Engineer: The target is Selenoprotein W from Nitzschia inconspicua, possibly one domain of it. Its sequence is MTKLKVQVQYCGYGKYYRGLKKWLEEQPDLADQIEIEGVEDRGVTGNFEIRIGPDRKLIHSKRTRGQGRAESTQERAVIAELIQDYIDENQ
The starting binder, a nanobody numbered sequentially along its chain, is EVQLVESGGGLVQAGGSLRLSCVASGIPIRYHNMAWYRQPPGNERDWVATIIGVRGVYADSVKGRFTVSRDNAKNTLYLQMNSLEPEDTATYYCWDEDTDIWGQGTLVTVSS

Backbone model:
Amino acid sequence: MTKLKVQVQYCGYGKYYRGLKKWLEEQPDLADQIEIEGVEDRGVTGNFEIRIGPDRKLIHSKRTRGQGRAESTQERAVIAELIQDYIDENQ
Amino acid sequence: EVQLVESGGGLVQAGGSLRLSCVASGIPIRYHNMAWYRQPPGNERDWVATIIGVRGVYADSVKGRFTVSRDNAKNTLYLQMNSLEPEDTATYYCWDEDTDIWGQGTLVTVSS
Repeated sequence: MTKLKVQVQYCGYGKYYRGLKKWLEEQPDLADQIEIEGVEDRGVTGNFEIRIGPDRKLIHSKRTRGQGRAESTQERAVIAELIQDYIDENQ
Repeated sequence: EVQLVESGGGLVQAGGSLRLSCVASGIPIRYHNMAWYRQPPGNERDWVATIIGVRGVYADSVKGRFTVSRDNAKNTLYLQMNSLEPEDTATYYCWDEDTDIWGQGTLVTVSS
């Protein structure tokens, strides 16, 4: 069973990426279905952008939507729900 | 030709409601991230809401008051706006994130 790719693109926010990754891996309904990858930008970009699946669907964007760095429980819950929605729609 | 056409804007009293529509032609929007942005008079265009699959995500300023949805059979994106405030006065634009195509905009004026 191929796990869903979840890419977190960030600039200087490695602490927030690692926190989100750990939190998602602790969610029992998701942990065995996803593979989380961090991609750190080489310059100052302001990015914290989360894309999922082969179509790279943008589910969270600091740059274009002004969303945060996924450190609040509210933001994390929405990210988890969007991931689960994608899994459900593509089964 | 891919086209997005907004409608449903108008003049409404504070506290009122409006539903905006964005009809897409030339491409199905079923699998696209579709968004609403708004541009208040004399200001920059601001993000309002995005529908991702079946779920909406919202700017803090509209959370709990606005709902984004779509009807795939009609190839139409909606924005239900409740508890409108004068600060919601703007031209509202539909955006297809996957194709980077914008609609022409529809004006919403909220009077006090």
Everything said here about structure or binding is a computer prediction; nothing has been measured in an assay. The first substitution is V54K, in CDR2. What does it do?

Analyst: It makes a better predicted binder, so V54K is carried forward. V54 only grazes the target's D85, and K54 settles into no lasting contact of its own. The contacts therefore don't explain the gain directly, though a positive charge near the target's acidic D85 and E89 may help through general attraction.

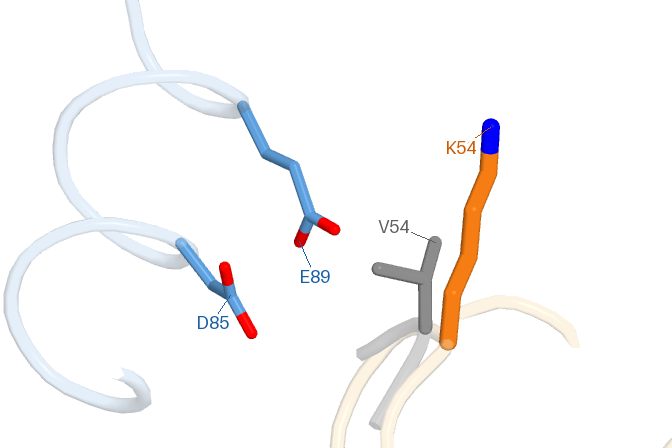
Close-up of V54K, with the old side chain in gray, the new one in orange and target residues D85 and E89 in blue. Only one of the repeated predictions is pictured each time, with dashes for its possible hydrogen bonds; some don't hold up in repeat predictions, and the text doesn't count them.

Engineer: On that running best, V57W in CDR2 comes together with E97R in CDR3. How does the pair fare?

Analyst: It is predicted to bind far more weakly, and the running best stays. V57 lightly touches the target's Q67, V78 and L82, while E97 rests against L58 and forms a salt bridge with R65. The model places neither new side chain reliably. One likely problem is that R97 brings a positive charge to the target's positive R65, but the pair doesn't show how much each substitution costs.

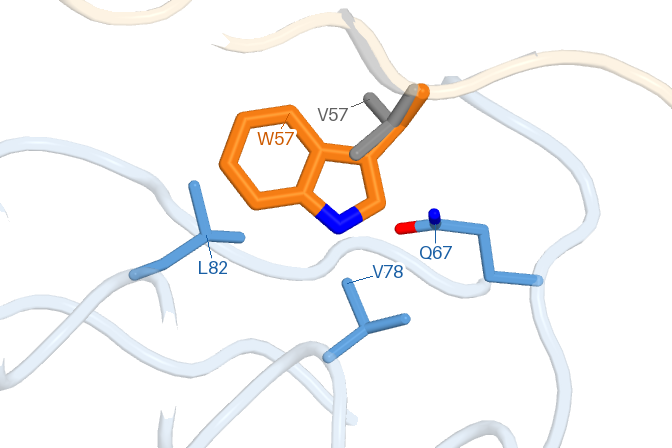
Close-up of V57W, the variant laid onto the earlier design's pose, with target residues Q67, V78 and L82.

Engineer: Next, Y31S in CDR1 and G53T in CDR2, together. Better or worse?

Analyst: Better: the predicted effect is positive, and both substitutions join V54K in the running best. The backbone at 31 keeps its hydrogen bond to the target's K57 whichever side chain is there. G53 hardly meets E89, whereas T53 rests against D85 and E89. K54 now also touches D85, although T50 loses its contact with R65. Threonine's extra side chain may account for the gain, but this variant alone can't separate the two substitutions.

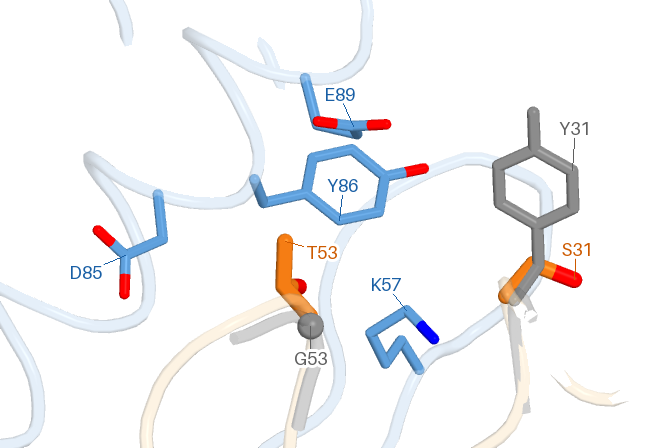
Close-up of G53T and Y31S, with target residues K57, D85, Y86 and E89.

Engineer: What about N33M in CDR1, on its own?

Analyst: This is a far poorer predicted binder, so N33 stays. The N33 side chain hydrogen-bonds to the backbone of the target's L58. M33 has no dependable modelled position, and its nonpolar side chain can't replace that hydrogen bond, which probably contributes to the loss.

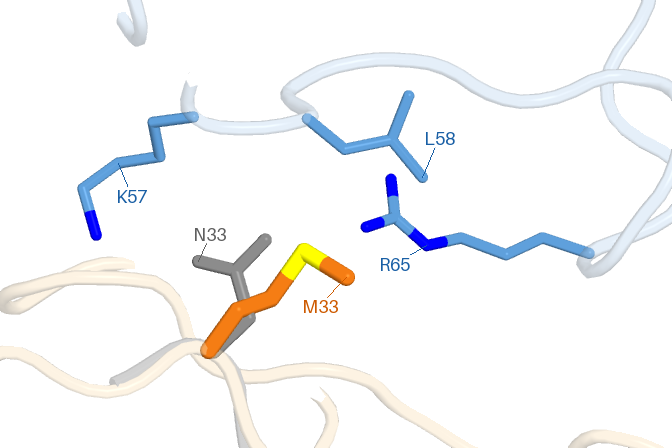
Close-up of N33M, the variant laid onto the earlier design's pose, with target residues K57, L58 and R65.

Engineer: Two CDR2 substitutions now: T53H and R55M. What is the verdict?

Analyst: The predicted effect is negative, and neither is kept. H53 still touches the target's D85 and E89 and adds hydrogen bonds to both. M55 keeps R55's contacts with E81 and L82 but loses its salt bridges to E81 and D85. Elsewhere, N33 touches K57, T50 touches R65 and D98 forms a salt bridge with K57, while I52 leaves K57. Losing the positive charge at 55 may outweigh those gains, though the two substitutions aren't separated.

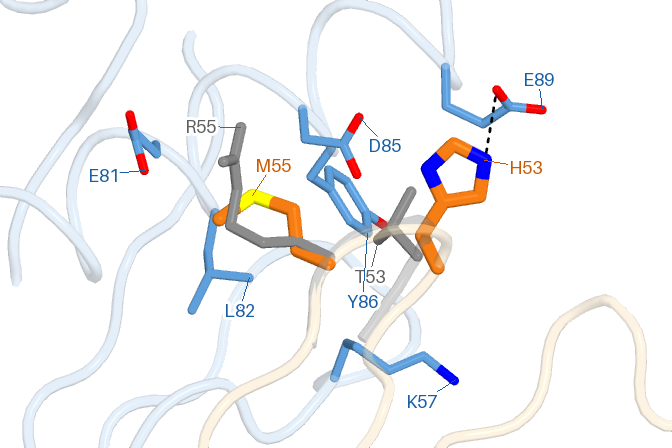
Close-up of R55M and T53H, with target residues K57, E81, L82, D85, Y86 and E89.

Engineer: Then try position 55 alone, with R55I.

Analyst: Again a poorer predicted binder, this time with a single substitution responsible. I55 touches the target's E81, L82 and D85, so it has plenty of contact but no salt bridge. N33 gains a hydrogen bond to K57, T50 meets R65, and T53 trades its packing against D85 for a hydrogen bond. The missing positive charge beside two acids is the likeliest reason. R55 remains.

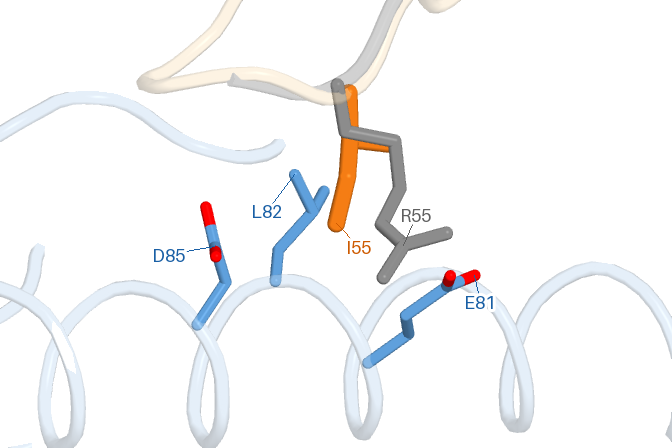
Close-up of R55I, with target residues E81, L82 and D85.

Engineer: S31Y puts the original tyrosine back in CDR1. Does it matter?

Analyst: Hardly: predicted binding is about the same, and the running best keeps S31. The backbone hydrogen bond to the target's K57 persists, and Y31 adds contact with E89. Why that brings no benefit isn't clear from the contacts. The result does suggest that the earlier gain from Y31S and G53T came mostly from G53T.

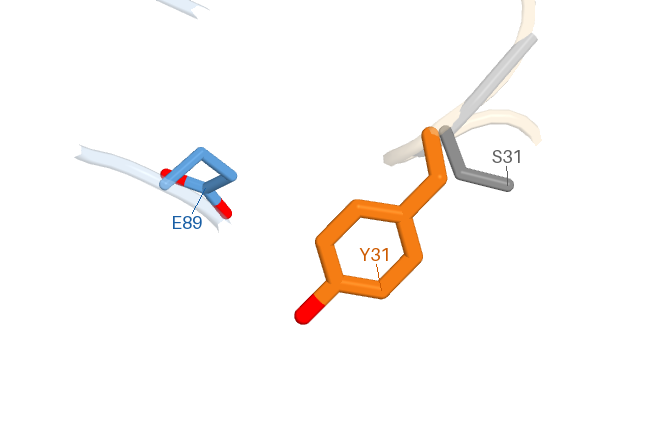
Close-up of S31Y, with target residue E89.

Engineer: How about N33S in CDR1 with R55Q in CDR2?

Analyst: The pair is predicted to bind far more weakly and is dropped. S33 hydrogen-bonds to the target's K57 instead of the L58 backbone. Q55 touches only L82, giving up E81 and both salt bridges, and framework Y37 loses its hydrogen bond to the T64 backbone. Glutamine is polar but uncharged, so it can't replace arginine's salt bridges; the share due to N33S is unknown.

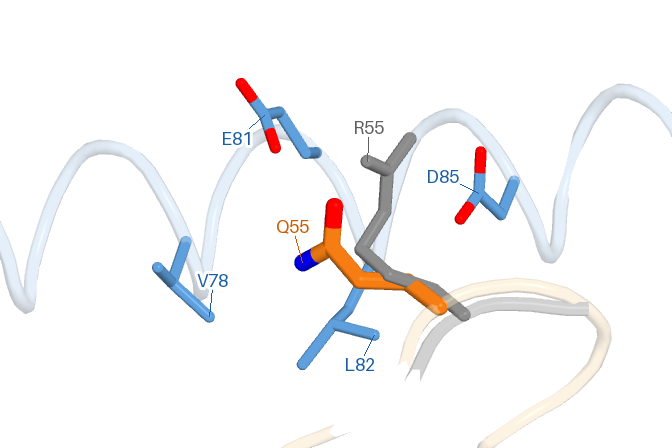
Close-up of R55Q, with target residues V78, E81, L82 and D85.

Engineer: N33D in CDR1 plus I52N in CDR2?

Analyst: A far poorer predicted binder; the running best stands. N33 holds the backbone of the target's L58, while I52 lies against K57, I59 and L82. Neither D33 nor N52 gets a position the model can vouch for. Placing a polar asparagine against the nonpolar I59 and L82 is a plausible cost, but the two effects remain tangled.

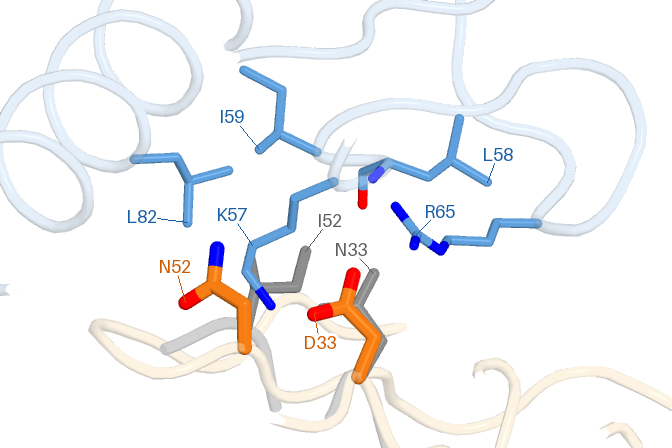
Close-up of I52N and N33D, the variant laid onto the earlier design's pose, with target residues K57, L58, I59, R65 and L82.

Engineer: S31A in CDR1 with V57Y in CDR2: what happens?

Analyst: The predicted effect is strongly negative, so both are discarded. S31 offers its backbone hydrogen bond to the target's K57, and V57 lightly touches Q67, V78 and L82. The model is unsure where A31 and Y57 sit. Tyrosine is much bulkier than valine and may not fit, but that is only a suspicion while the substitutions are paired.

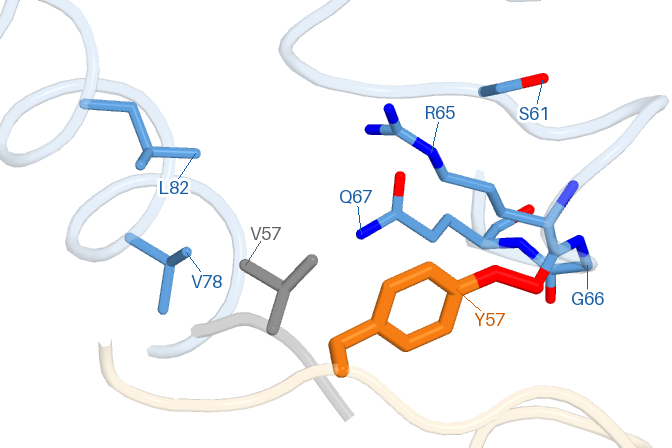
Close-up of V57Y, with target residues S61, R65, G66, Q67, V78 and L82.

Engineer: And S31E in CDR1 with E97I in CDR3?

Analyst: Much weaker predicted binding, and no change to the running best. E97 touches the target's L58 and pairs with R65, while S31 bonds to K57 through its backbone. Neither replacement can be placed with confidence. Isoleucine has no charge to offer R65, a probable part of the loss, though S31E may contribute too.

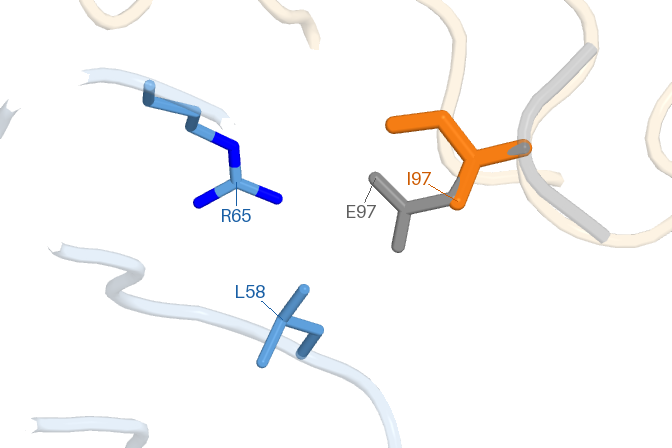
Close-up of E97I, the variant laid onto the earlier design's pose, with target residues L58 and R65.

Engineer: Two more in CDR2: I52M and R55Y.

Analyst: Together they are predicted to bind far more weakly, and both are rejected. I52 covers the target's K57, I59 and L82; R55 touches E81 and L82 and forms salt bridges with E81 and D85. The new side chains have no trustworthy placement. Tyrosine lacks arginine's positive charge, which probably hurts, while the effect of I52M can't be isolated.

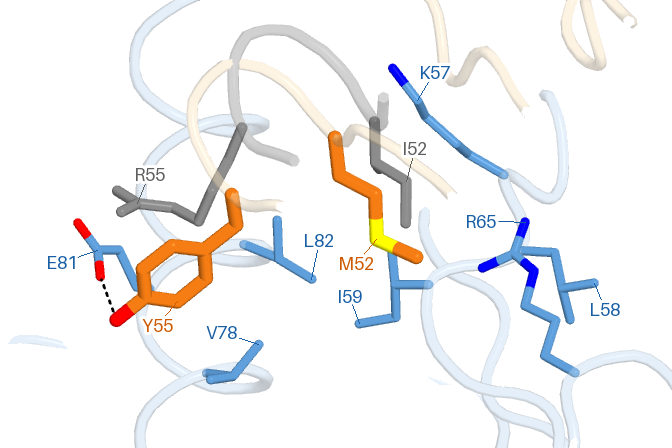
Close-up of I52M and R55Y, with target residues K57, L58, I59, R65, V78, E81 and L82.

Engineer: N33L in CDR1, alone?

Analyst: It is a far poorer predicted binder, and N33 is retained. That side chain's hydrogen bond to the backbone of the target's L58 is something leucine, being nonpolar, can't make. L33 itself has no reliable modelled position, so its contacts can't be read.

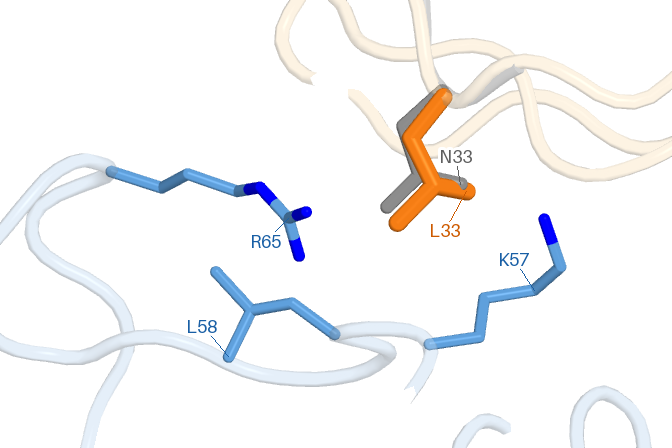
Close-up of N33L, the variant laid onto the earlier design's pose, with target residues K57, L58 and R65.

Engineer: What if N33F in CDR1 is joined by T53M in CDR2?

Analyst: The predicted effect is negative, and large; neither is adopted. N33 bonds to the target's L58 backbone and T53 rests against D85 and E89, but the model gives no firm position for F33 or M53. Phenylalanine can't supply asparagine's hydrogen bond, a likely part of the problem, with T53M's share unresolved.

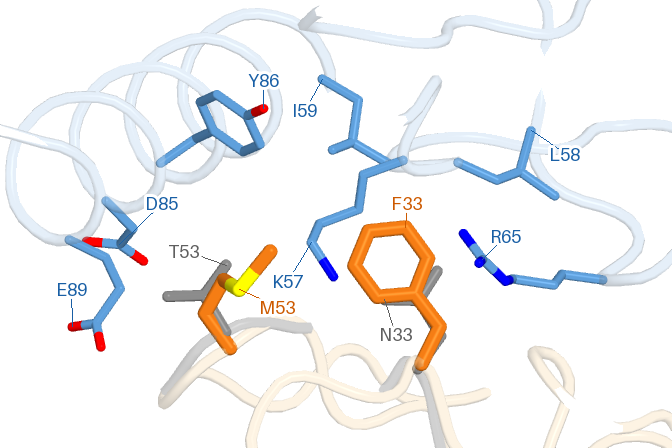
Close-up of T53M and N33F, the variant laid onto the earlier design's pose, with target residues K57, L58, I59, R65, D85, Y86 and E89.

Engineer: K54R in CDR2 swaps one positive side chain for another. Any difference?

Analyst: Practically none in predicted binding, so K54 stays. K54 touches the target's D85; R54 does too, and adds salt bridges with D85, D88 and E89. The contacts don't explain why those bring no gain, but both side chains carry the same positive charge.

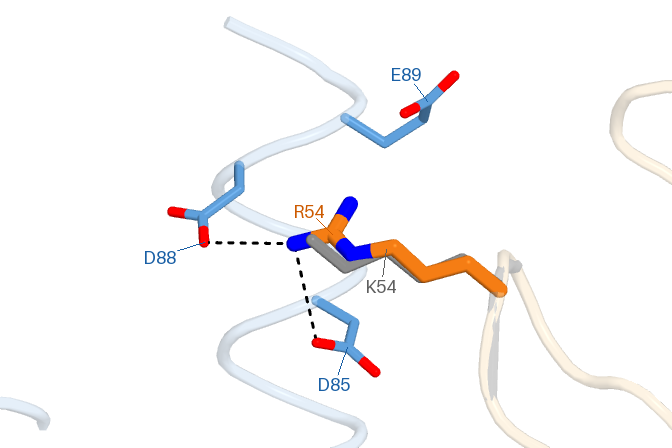
Close-up of K54R, with target residues D85, D88 and E89.

Engineer: And S31G in CDR1 with I52L in CDR2?

Analyst: This variant is predicted to bind far more weakly and isn't carried forward. G31 keeps the backbone hydrogen bond to the target's K57. L52 touches only I59, where I52 also reached K57 and L82. T53 loses D85, while D98 gains a salt bridge with K57. Leucine is as nonpolar as isoleucine but shaped differently, so shape may matter at 52; S31G could also contribute.

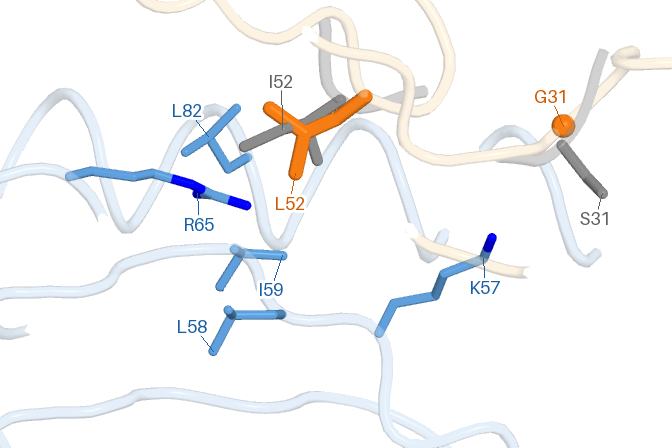
Close-up of I52L and S31G, with target residues K57, L58, I59, R65 and L82.

Engineer: So which design finishes as the best?

Analyst: The one carrying Y31S, G53T and V54K, a far better predicted binder than the start: EVQLVESGGGLVQAGGSLRLSCVASGIPIRSHNMAWYRQPPGNERDWVATIITKRGVYADSVKGRFTVSRDNAKNTLYLQMNSLEPEDTATYYCWDEDTDIWGQGTLVTVSS

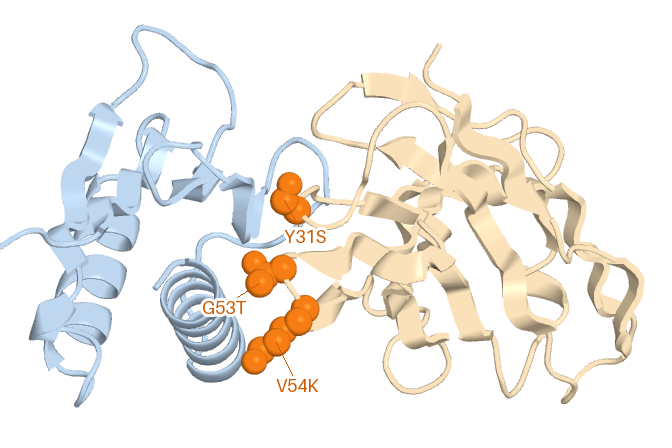
The whole final complex, with the target in pale blue, the binder in pale orange and the side chains that differ from the start as orange spheres.

Engineer: What does this target want from a binder?

Analyst: The predictions favor positive charge in CDR2 facing the target's acidic helix. R55 is the clearest case: isoleucine alone is worse, and methionine, glutamine and tyrosine also fail, though in pairs. At 54, lysine improves on valine, and arginine does equally well. At 53, threonine is favored over glycine; histidine and methionine appear only in losing pairs.

Asparagine suits 33, beside the L58 backbone. Methionine and leucine each fail alone, and serine, aspartate and phenylalanine fail in company. Isoleucine is the safe choice at 52, against I59 and L82, since asparagine, methionine and leucine all sit in much poorer pairs. E97 matches the target's positive R65; the predictions warn against arginine or isoleucine there, again only from pairs. The same doubt covers tryptophan and tyrosine at 57, where small valine is the cautious choice.

Position 31 is more forgiving: its bond to K57 comes from the backbone, and serine and tyrosine score alike. Alanine, glutamate and glycine remain unresolved, having been tried only in losing pairs. Framework Y37 and W47 also touch the target, but no substitution tests them. Above all, the predictions advise against giving up a matched charge for mere contact, or asparagine's hydrogen bond for a nonpolar side chain.